# Substitutions in a nanobody against a DUF982 protein

The target is a DUF982 domain-containing protein from *Mesorhizobium*.

Target sequence: MSQKHRDLDYLIQHYIECRRGKPWPLSVSAAVVAIRTVFRGCLASDYELATLIARAAVSRGQIVDFDLNEPAQAA

Starting nanobody, numbered sequentially along the chain: QVQLVESGGGSVQAGGSLRLSCAASGSSISNYAMAWFRQAPGKGREGVAVIGSGTYYRDAVKGRFTISQDNAKNTLYLQMNSLKPEDTAMYYCAALDKKYYGGGLPPEGVFDYWGQGTQVTVSS

Here is the predicted structure of the unmutated complex.
């Protein structure tokens, strides 16, 4: 569990670092596809992944296209 | 940096209208992508509308709700028409620095600034 969480966090951070300096906004939908291609055992929903990717990208000062529309989760 | 205070909530019959306001201070709302979120009892907080370079709406409110802002008054608005009982929720305004915003409806976790909320109750 915690090893898989560290692996997911590493992949997200790496994806964001590789896109640093690009002239176009980071597409959340494209990032979700890219992460799932490498991390095939990921149980998080697309919305959960999108949130993790978006927060990481914003925290690193990137412009983000929030192009993955989903309703808020029920409690 | 920016402080947000919502107002305009209340109780209304189904089919009615309300206009919510979010007064900002400490910084100009023109520096932010501004959004409305809502949270019904026992549910998660969900995005309703965003105004930045354009406007975006959750599907359930499209055609009924209108987000707008008045930069001179430093105030964000949500005009809510044709209200339904399903719209009953606490409504929050939120702000994200425009330099991070490239479009769409951002999830709640990326917004840095939040108001305290205003209650909207729609009875059938």
């Amino acid at each position: 569990m915690s090893q898989k969480h560290r692996d997911l966090d590493y992949l997200i951070q790496h994806y964001i670092e590789c896109r640093r300096g690009k002239p176009w906004p980071l597409s959340v939908s494209a990032a979700v596809v890219a992460i799932r291609t490498v991390f095939r055992g990921c149980l998080a929903s697309d919305y959960e992944l999108a949130t993790l990717i978006a927060r990481a990208a914003v925290s690193r000062g990137q412009i983000v296209d929030f192009d993955l529309n989903e309703p808020a989760q029920a409690a | 940096q920016v402080q947000l205070v919502e107002s305009g909530g209340g109780s209304v019959q189904a089919g009615g209208s309300l206009r919510l306001s979010c007064a900002a201070s400490g910084s100009s709302i023109s520096n932010y992508a501004m959004a409305w979120f809502r949270q019904a009892p026992g549910k998660g907080r969900e995005g309703v509308a965003v105004i930045g370079s354009g406007t975006y709406y959750r599907d359930a409110v499209k055609g009924r709700f209108t987000i707008s802002q008045d930069n001179a008054k430093n105030t964000l608005y949500l005009q809510m028409n044709s209200l339904k009982p399903e719209d009953t929720a606490m409504y929050y305004c939120a702000a994200l620095d425009k330099k991070y915003y490239g479009g769409g409806l951002p999830p709640e976790g990326v917004f840095d600034y939040w108001g305290q909320g205003t209650q909207v109750t729609v009875s059938s």

All structures and binding effects described here are computed predictions, and nothing has been measured.

## Design 1: p.Gly103Lys

Gly103, in the binder's CDR3 loop, shares a backbone hydrogen bond with target Phe66. With lysine here, predicted binding is improved, and this design becomes the incumbent, the best so far and the basis for the next substitution.

Lys103 keeps that bond, rests against target Asp65 and hydrogen-bonds to it through its own backbone. The backbone of binder Glu108 also gains a bond to target Tyr47. A positive side chain plausibly suits the acidic aspartate.

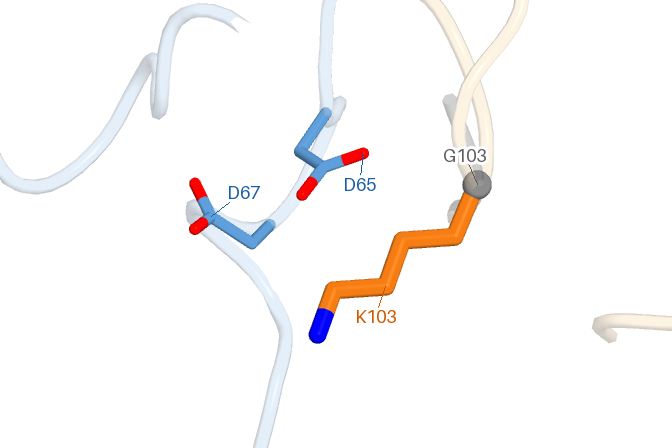
The p.Gly103Lys site, with the old residue in gray, the new one in orange, and target Asp65 and Asp67 in blue. In every panel, a dashed line is a polar contact in that particular model; only those that persist from model to model count as bonds in the text.

## Design 2: p.Tyr100Trp

Tyr100 in CDR3 lies against target Val58 and Gly61 and pairs its backbone with that of Val64. Tryptophan is predicted to be harmful, so the incumbent stays. Trp100 loses these contacts and only grazes target Ile63, suggesting that its double ring is too large to sit in the same way.

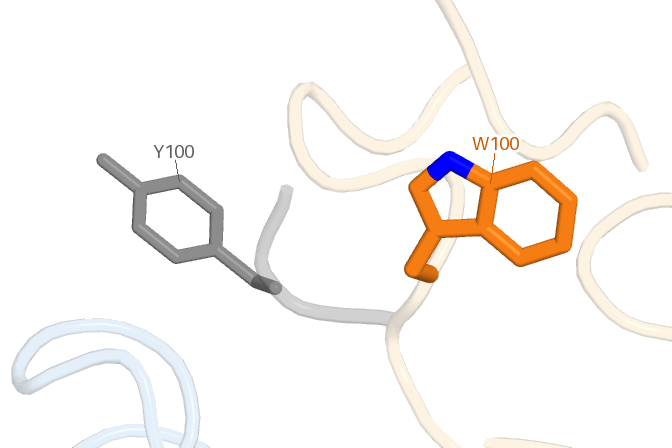
The p.Tyr100Trp site, with the old binder laid onto the new pose and no target residue near enough to draw.

## Design 3: p.Glu108Tyr

The backbone of CDR3 Glu108 hydrogen-bonds to target Tyr47. Predicted binding is essentially unchanged with tyrosine, which is not carried forward. Tyr108 keeps the bond and also leans on Tyr47, but this added contact apparently contributes little.

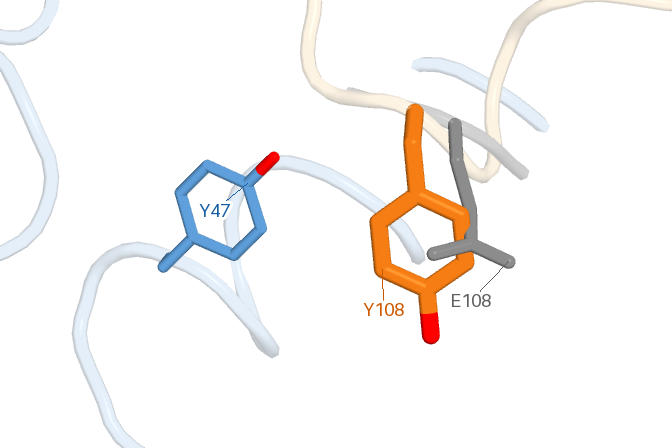
The p.Glu108Tyr substitution beside target Tyr47.

## Design 4: p.Leu96His

Leu96, early in CDR3, sits against target Phe66. The histidine design is predicted to bind more weakly and is set aside.

His96 merely brushes target Val58. Binder Tyr101 leaves Phe66 and Tyr100 loses its bond to target Val64, although new contacts form, including a bond from binder Lys98 to the target's Ser59 backbone. A polar ring probably replaces leucine poorly in this hydrophobic cluster, letting the loop rearrange.

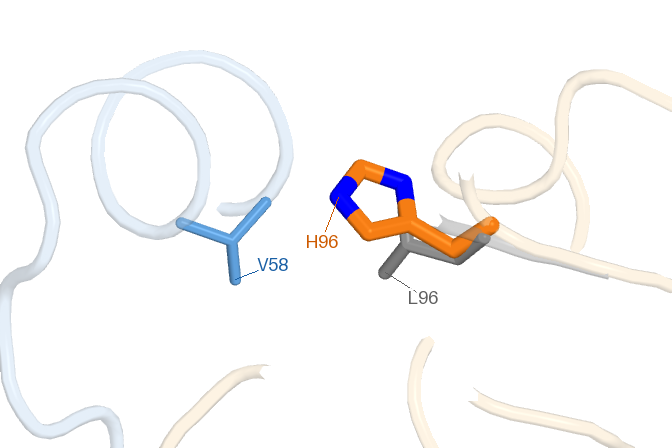
The p.Leu96His substitution near target Val58, with the old binder laid onto the new pose.

## Design 5: p.Gly109Tyr

CDR3 Gly109 has only glancing contact with target Thr51 and Arg55. Tyrosine reduces predicted binding, and the incumbent stands.

Tyr109 presses on both residues and bonds to Arg55 through its backbone. However, binder Pro107 leaves target Tyr47 and Thr51, and binder Glu108 loses its bond to Tyr47. The large ring seems to gain its contacts by displacing its neighbours.

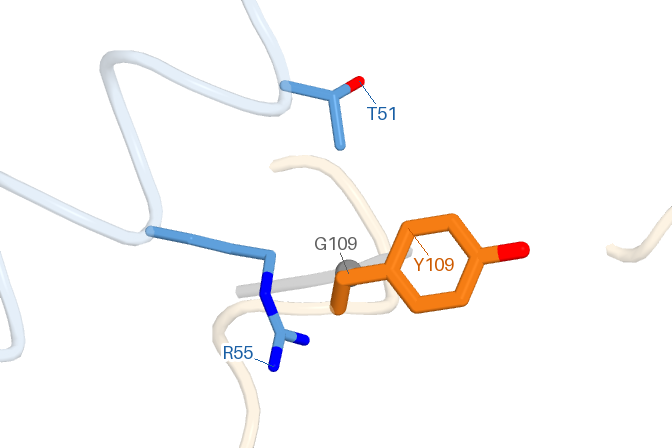
The p.Gly109Tyr substitution with target Thr51 and Arg55.

## Design 6: p.Gly102Ile

Gly102 in CDR3 forms a backbone-to-backbone hydrogen bond with target Val64. Isoleucine is predicted to be very harmful and is dropped. The binder can no longer be placed reliably, so its contacts cannot be interpreted. One possibility is that the close approach of the backbones leaves no room for a branched side chain.

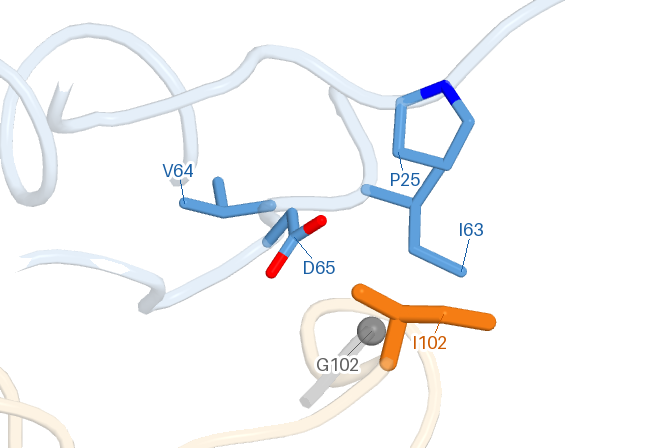
The p.Gly102Ile substitution with target Pro25, Ile63, Val64 and Asp65.

## Design 7: p.Tyr100Ile + p.Gly102Tyr

Both original CDR3 residues bond to the backbone of target Val64, and Tyr100 also covers target Val58 and Gly61. Predicted binding is greatly reduced, and neither substitution is kept. Again the binding arrangement is uncertain. Losing Gly102 is a reasonable suspect after design 6, but this pair alone cannot assign the blame.

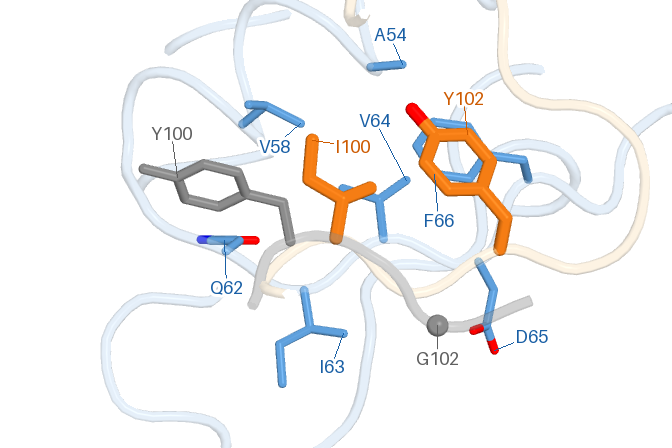
The p.Tyr100Ile + p.Gly102Tyr variant laid onto the earlier design's pose, with target Ala54, Val58 and Gln62 through Phe66.

## Design 8: p.Gly54Ser + p.Glu108Lys

Gly54 in CDR2 has no lasting target contact, while the backbone of CDR3 Glu108 bonds to target Tyr47. The pair improves predicted binding and becomes part of the incumbent.

Neither new residue touches the target consistently, and binder Val110 loses a backbone bond to target Arg55. The nanobody framework, however, now hydrogen-bonds to the target's C-terminal tail: Lys43 to the Ala74 backbone, and Gly44 and Glu46 to Gln73. Local contacts do not explain the gain, and neither substitution can be credited alone.

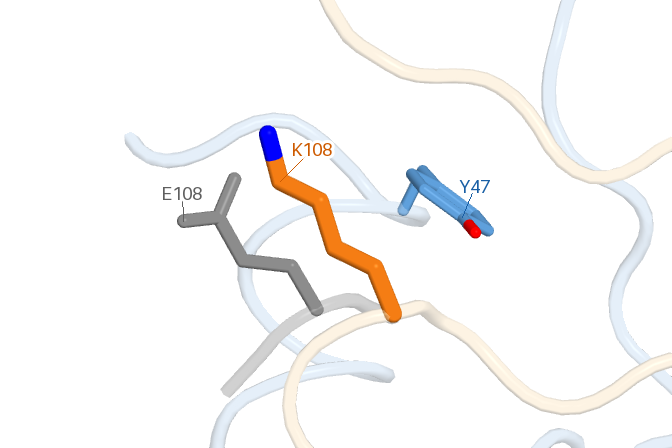
The p.Glu108Lys substitution near target Tyr47.

## Design 9: p.Leu96Phe

Binder Leu96 still rests on target Phe66. With phenylalanine, the design is predicted to bind much more weakly, so leucine stays.

Phe96 contacts target Val58 instead. The framework's bonds to the tail disappear, while the backbones of binder Gly109 and Val110 gain bonds to target Arg55. Since both histidine and phenylalanine lose Phe66, leucine's shape probably matters as well as its hydrophobicity.

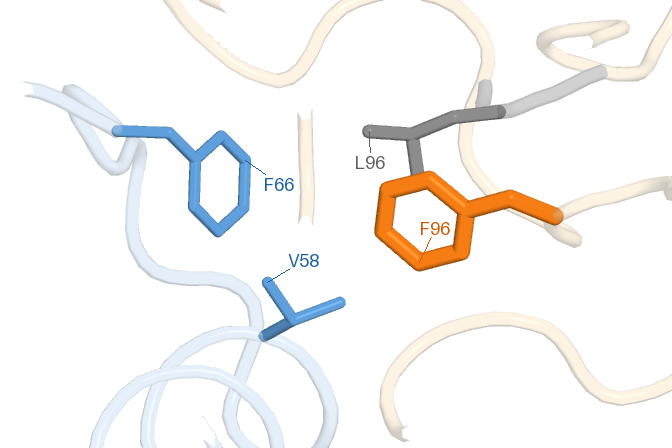
The p.Leu96Phe substitution with target Val58 and Phe66.

## Design 10: p.Lys103Gly

Binder Lys103 lies against target Asp65, and its backbone bonds to Asp65 and Phe66. Returning to glycine reduces predicted binding, and lysine is retained. The Phe66 bond survives and binder Leu105 adds another, but the Asp65 contacts vanish. This supports the inference that engaging Asp65 is useful.

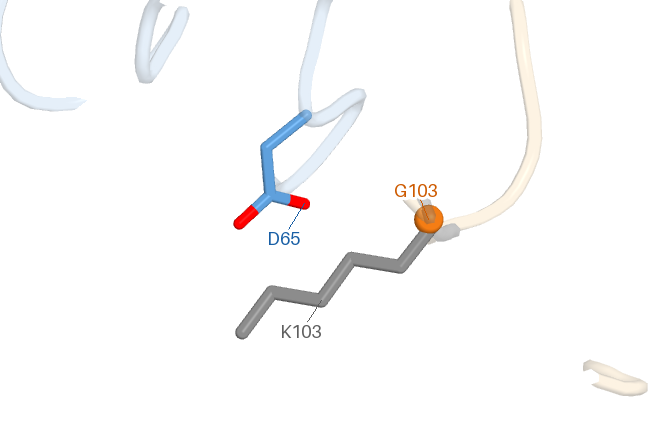
The p.Lys103Gly substitution beside target Asp65.

## Design 11: p.Tyr100His + p.Gly104Asn

In CDR3, Tyr100 contacts target Val58, Gly61 and Val64, while Gly104 just skims target Phe66. Together the substitutions are predicted to be very harmful, and both are discarded.

His100 preserves tyrosine's contacts and adds a hydrogen bond to the target's Gln62 backbone. Asn104 touches Phe66 and bonds to its backbone. These contacts do not explain the loss. Stripping water from polar groups may cost more than the new bonds repay, and either substitution could be responsible.

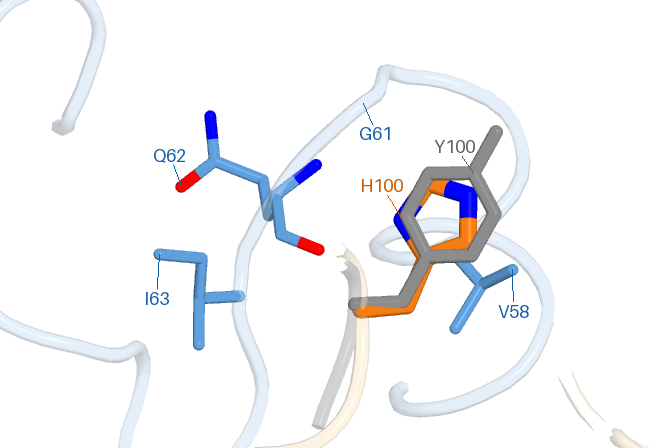
The p.Tyr100His substitution with target Val58, Gly61, Gln62 and Ile63.

## Design 12: p.Tyr100Ile

Here isoleucine alone replaces binder Tyr100, the partner of target Val58, Gly61 and Val64. It is predicted to be harmless but no real gain, so the incumbent remains.

Ile100 touches target Val58 and Phe66, binder Lys98 reaches target Val58 and Ser59, and binder Tyr101 meets target Ile63. This repacking may offset the lost bonds to Val64 and the tail. It also points toward p.Gly102Tyr as the problem in design 7, although the incumbent has since changed.

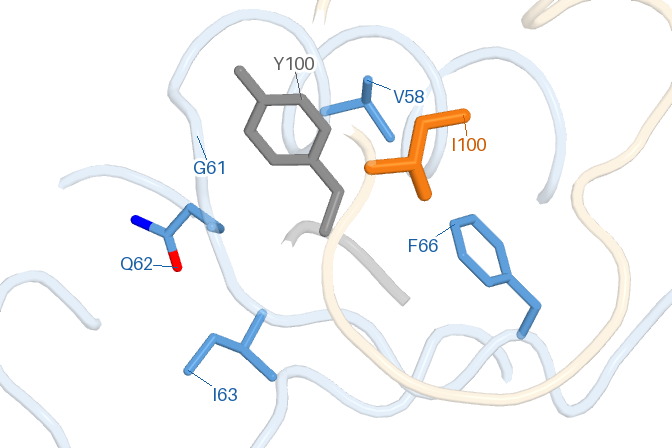
The p.Tyr100Ile substitution with target Val58, Gly61, Gln62, Ile63 and Phe66.

## Design 13: p.Tyr100Gly

This substitution removes the binder ring that covers target Val58 and Gly61. Predicted binding is sharply reduced, and tyrosine stays. Gly100 keeps only the backbone bond to target Val64, and the framework's bonds to the tail are lost. The Val64 bond is apparently insufficient without a side chain against Val58.

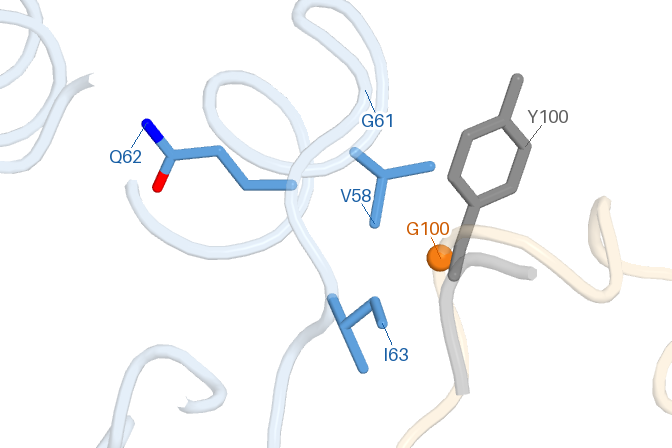
The p.Tyr100Gly substitution with target Val58, Gly61, Gln62 and Ile63.

## Design 14: p.Lys103Val

Binder Lys103 engages target Asp65 and the Phe66 backbone. The valine design is predicted to bind far more weakly and is not adopted.

Val103 still touches Asp65 and pairs with the backbones of target Val64 and Phe66, but the bonds to Asp65 and the tail are gone. Valine lacks lysine's charge, and its branching near the backbone may also constrain the loop, which could explain why it fares worse than glycine.

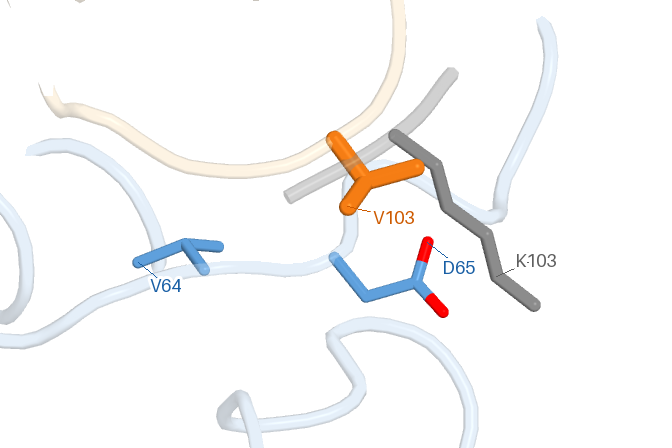
The p.Lys103Val substitution with target Val64 and Asp65.

## Design 15: p.Tyr100Asp + p.Leu105Met

CDR3 Tyr100 meets target Val58, Gly61 and Val64, whereas nearby Leu105 only brushes target Phe66. Predicted binding is greatly reduced, leaving the incumbent in place.

Asp100 has just a faint contact with target Ile63, Met105 remains marginal, and some bonds to the tail disappear. A charge beside hydrophobic Val58 is a plausible cause, though the two effects are not separated.

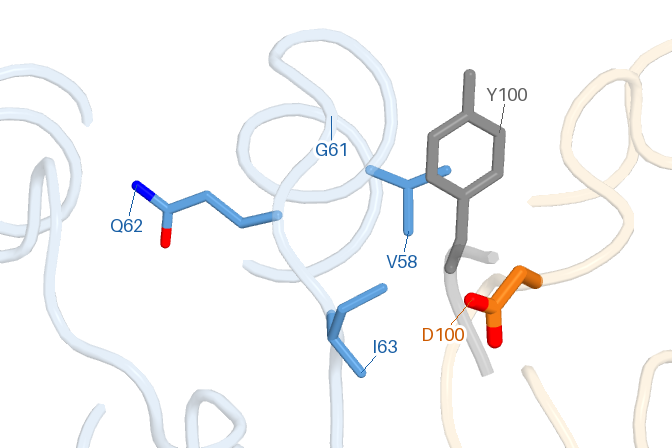
The p.Tyr100Asp substitution with target Val58, Gly61, Gln62 and Ile63.

## Design 16: p.Gly109Leu

In the current incumbent, Gly109 only grazes target Arg55. Leucine is predicted to be helpful and is carried forward. Leu109 settles against target Thr51 without costing contacts elsewhere. Smaller and more flexible than the tyrosine of design 5, it probably fits against this helix without dislodging binder Pro107.

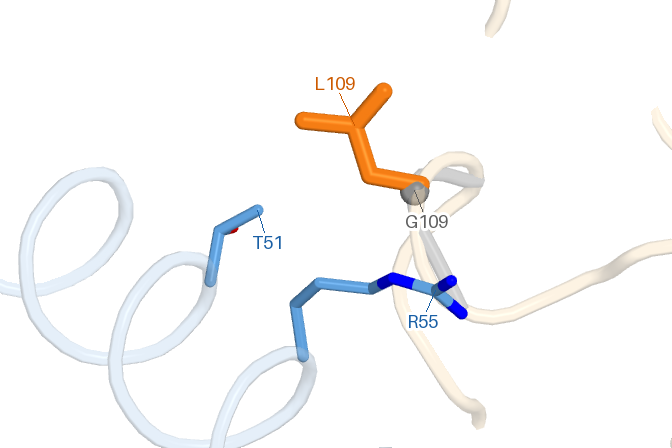
The p.Gly109Leu substitution with target Thr51 and Arg55.

## Design 17: p.Tyr101His

CDR3 Tyr101 leans on target Phe66. With histidine, the nanobody is predicted to bind much more weakly, so tyrosine is kept. His101 still meets Phe66, but the framework's bonds to the tail are lost. Design 12 tolerates that same loss, so the smaller, more polar ring may simply cover Phe66 less well.

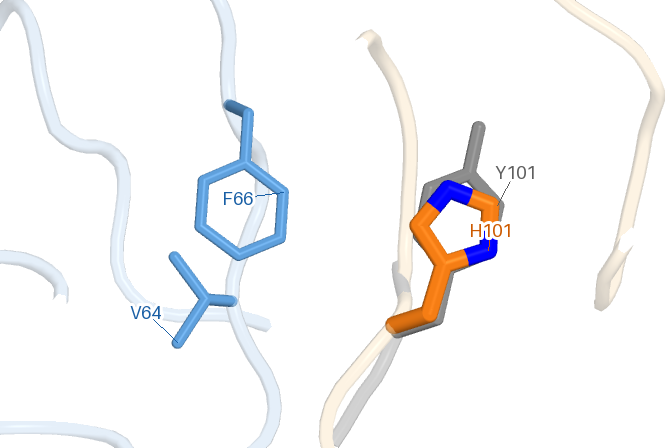
The p.Tyr101His substitution with target Val64 and Phe66.

## Design 18: p.Asp112Asn

Asp112, late in CDR3, forms a salt bridge with target Arg55. Neutral asparagine leaves predicted binding about unchanged, and the incumbent stands. Asn112 has no persistent target contact, while binder Leu109 now also reaches Arg55. The salt bridge may contribute little, or the new contact may compensate.

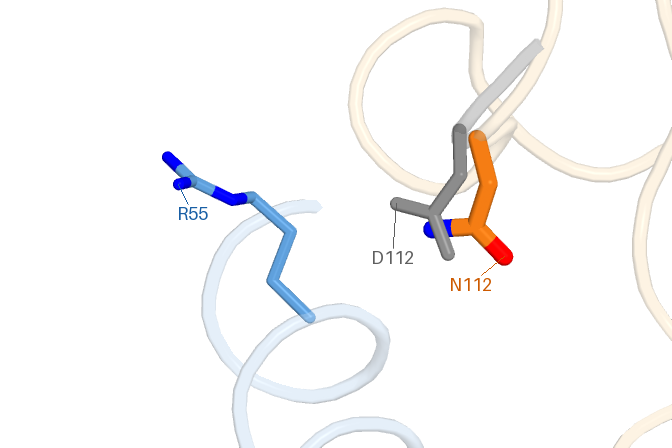
The p.Asp112Asn substitution near target Arg55.

## The final design

The best overall is design 16, carrying p.Gly54Ser + p.Gly103Lys + p.Glu108Lys + p.Gly109Leu. It is predicted to bind far more tightly than the starting nanobody, and its interface is modelled with confidence.

Final sequence: QVQLVESGGGSVQAGGSLRLSCAASGSSISNYAMAWFRQAPGKGREGVAVIGSSTYYRDAVKGRFTISQDNAKNTLYLQMNSLKPEDTAMYYCAALDKKYYGKGLPPKLVFDYWGQGTQVTVSS

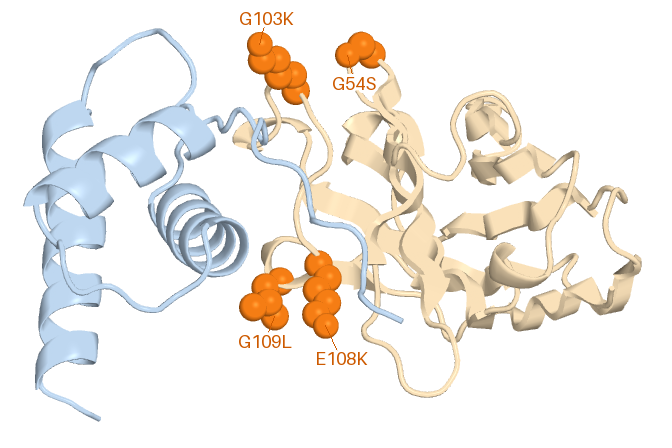
The whole final complex, with the target in pale blue, the binder in pale orange and side chains that differ from the start as orange spheres.

## What this target wants from a binder

The predictions favor a CDR3 that pairs its backbone with target Val64 and Phe66 and surrounds Phe66 with binder Leu96, Tyr101, Pro106, Pro107 and Val110. Among the residues tried, they prefer leucine at 96, tyrosine at 101, glycine at 102 and lysine at 103, beside target Asp65. Binder position 100 appears to need hydrophobic surface against target Val58, from tyrosine or isoleucine, while leucine at 109 suits target Thr51.

Binder positions 108 and 112 look more tolerant, and Ser54 and Lys108 are supported only as a pair. Framework bonds to the target's tail accompany the best design but do not appear essential.

The predictions argue against rings at binder position 96, bulk at 102, tryptophan or glycine at 100, histidine at 101, glycine or valine at 103, and tyrosine at 109. Histidine and aspartate at 100 are also suspect, though each is tested only in a pair. Added contacts look most useful when they leave the existing packing intact.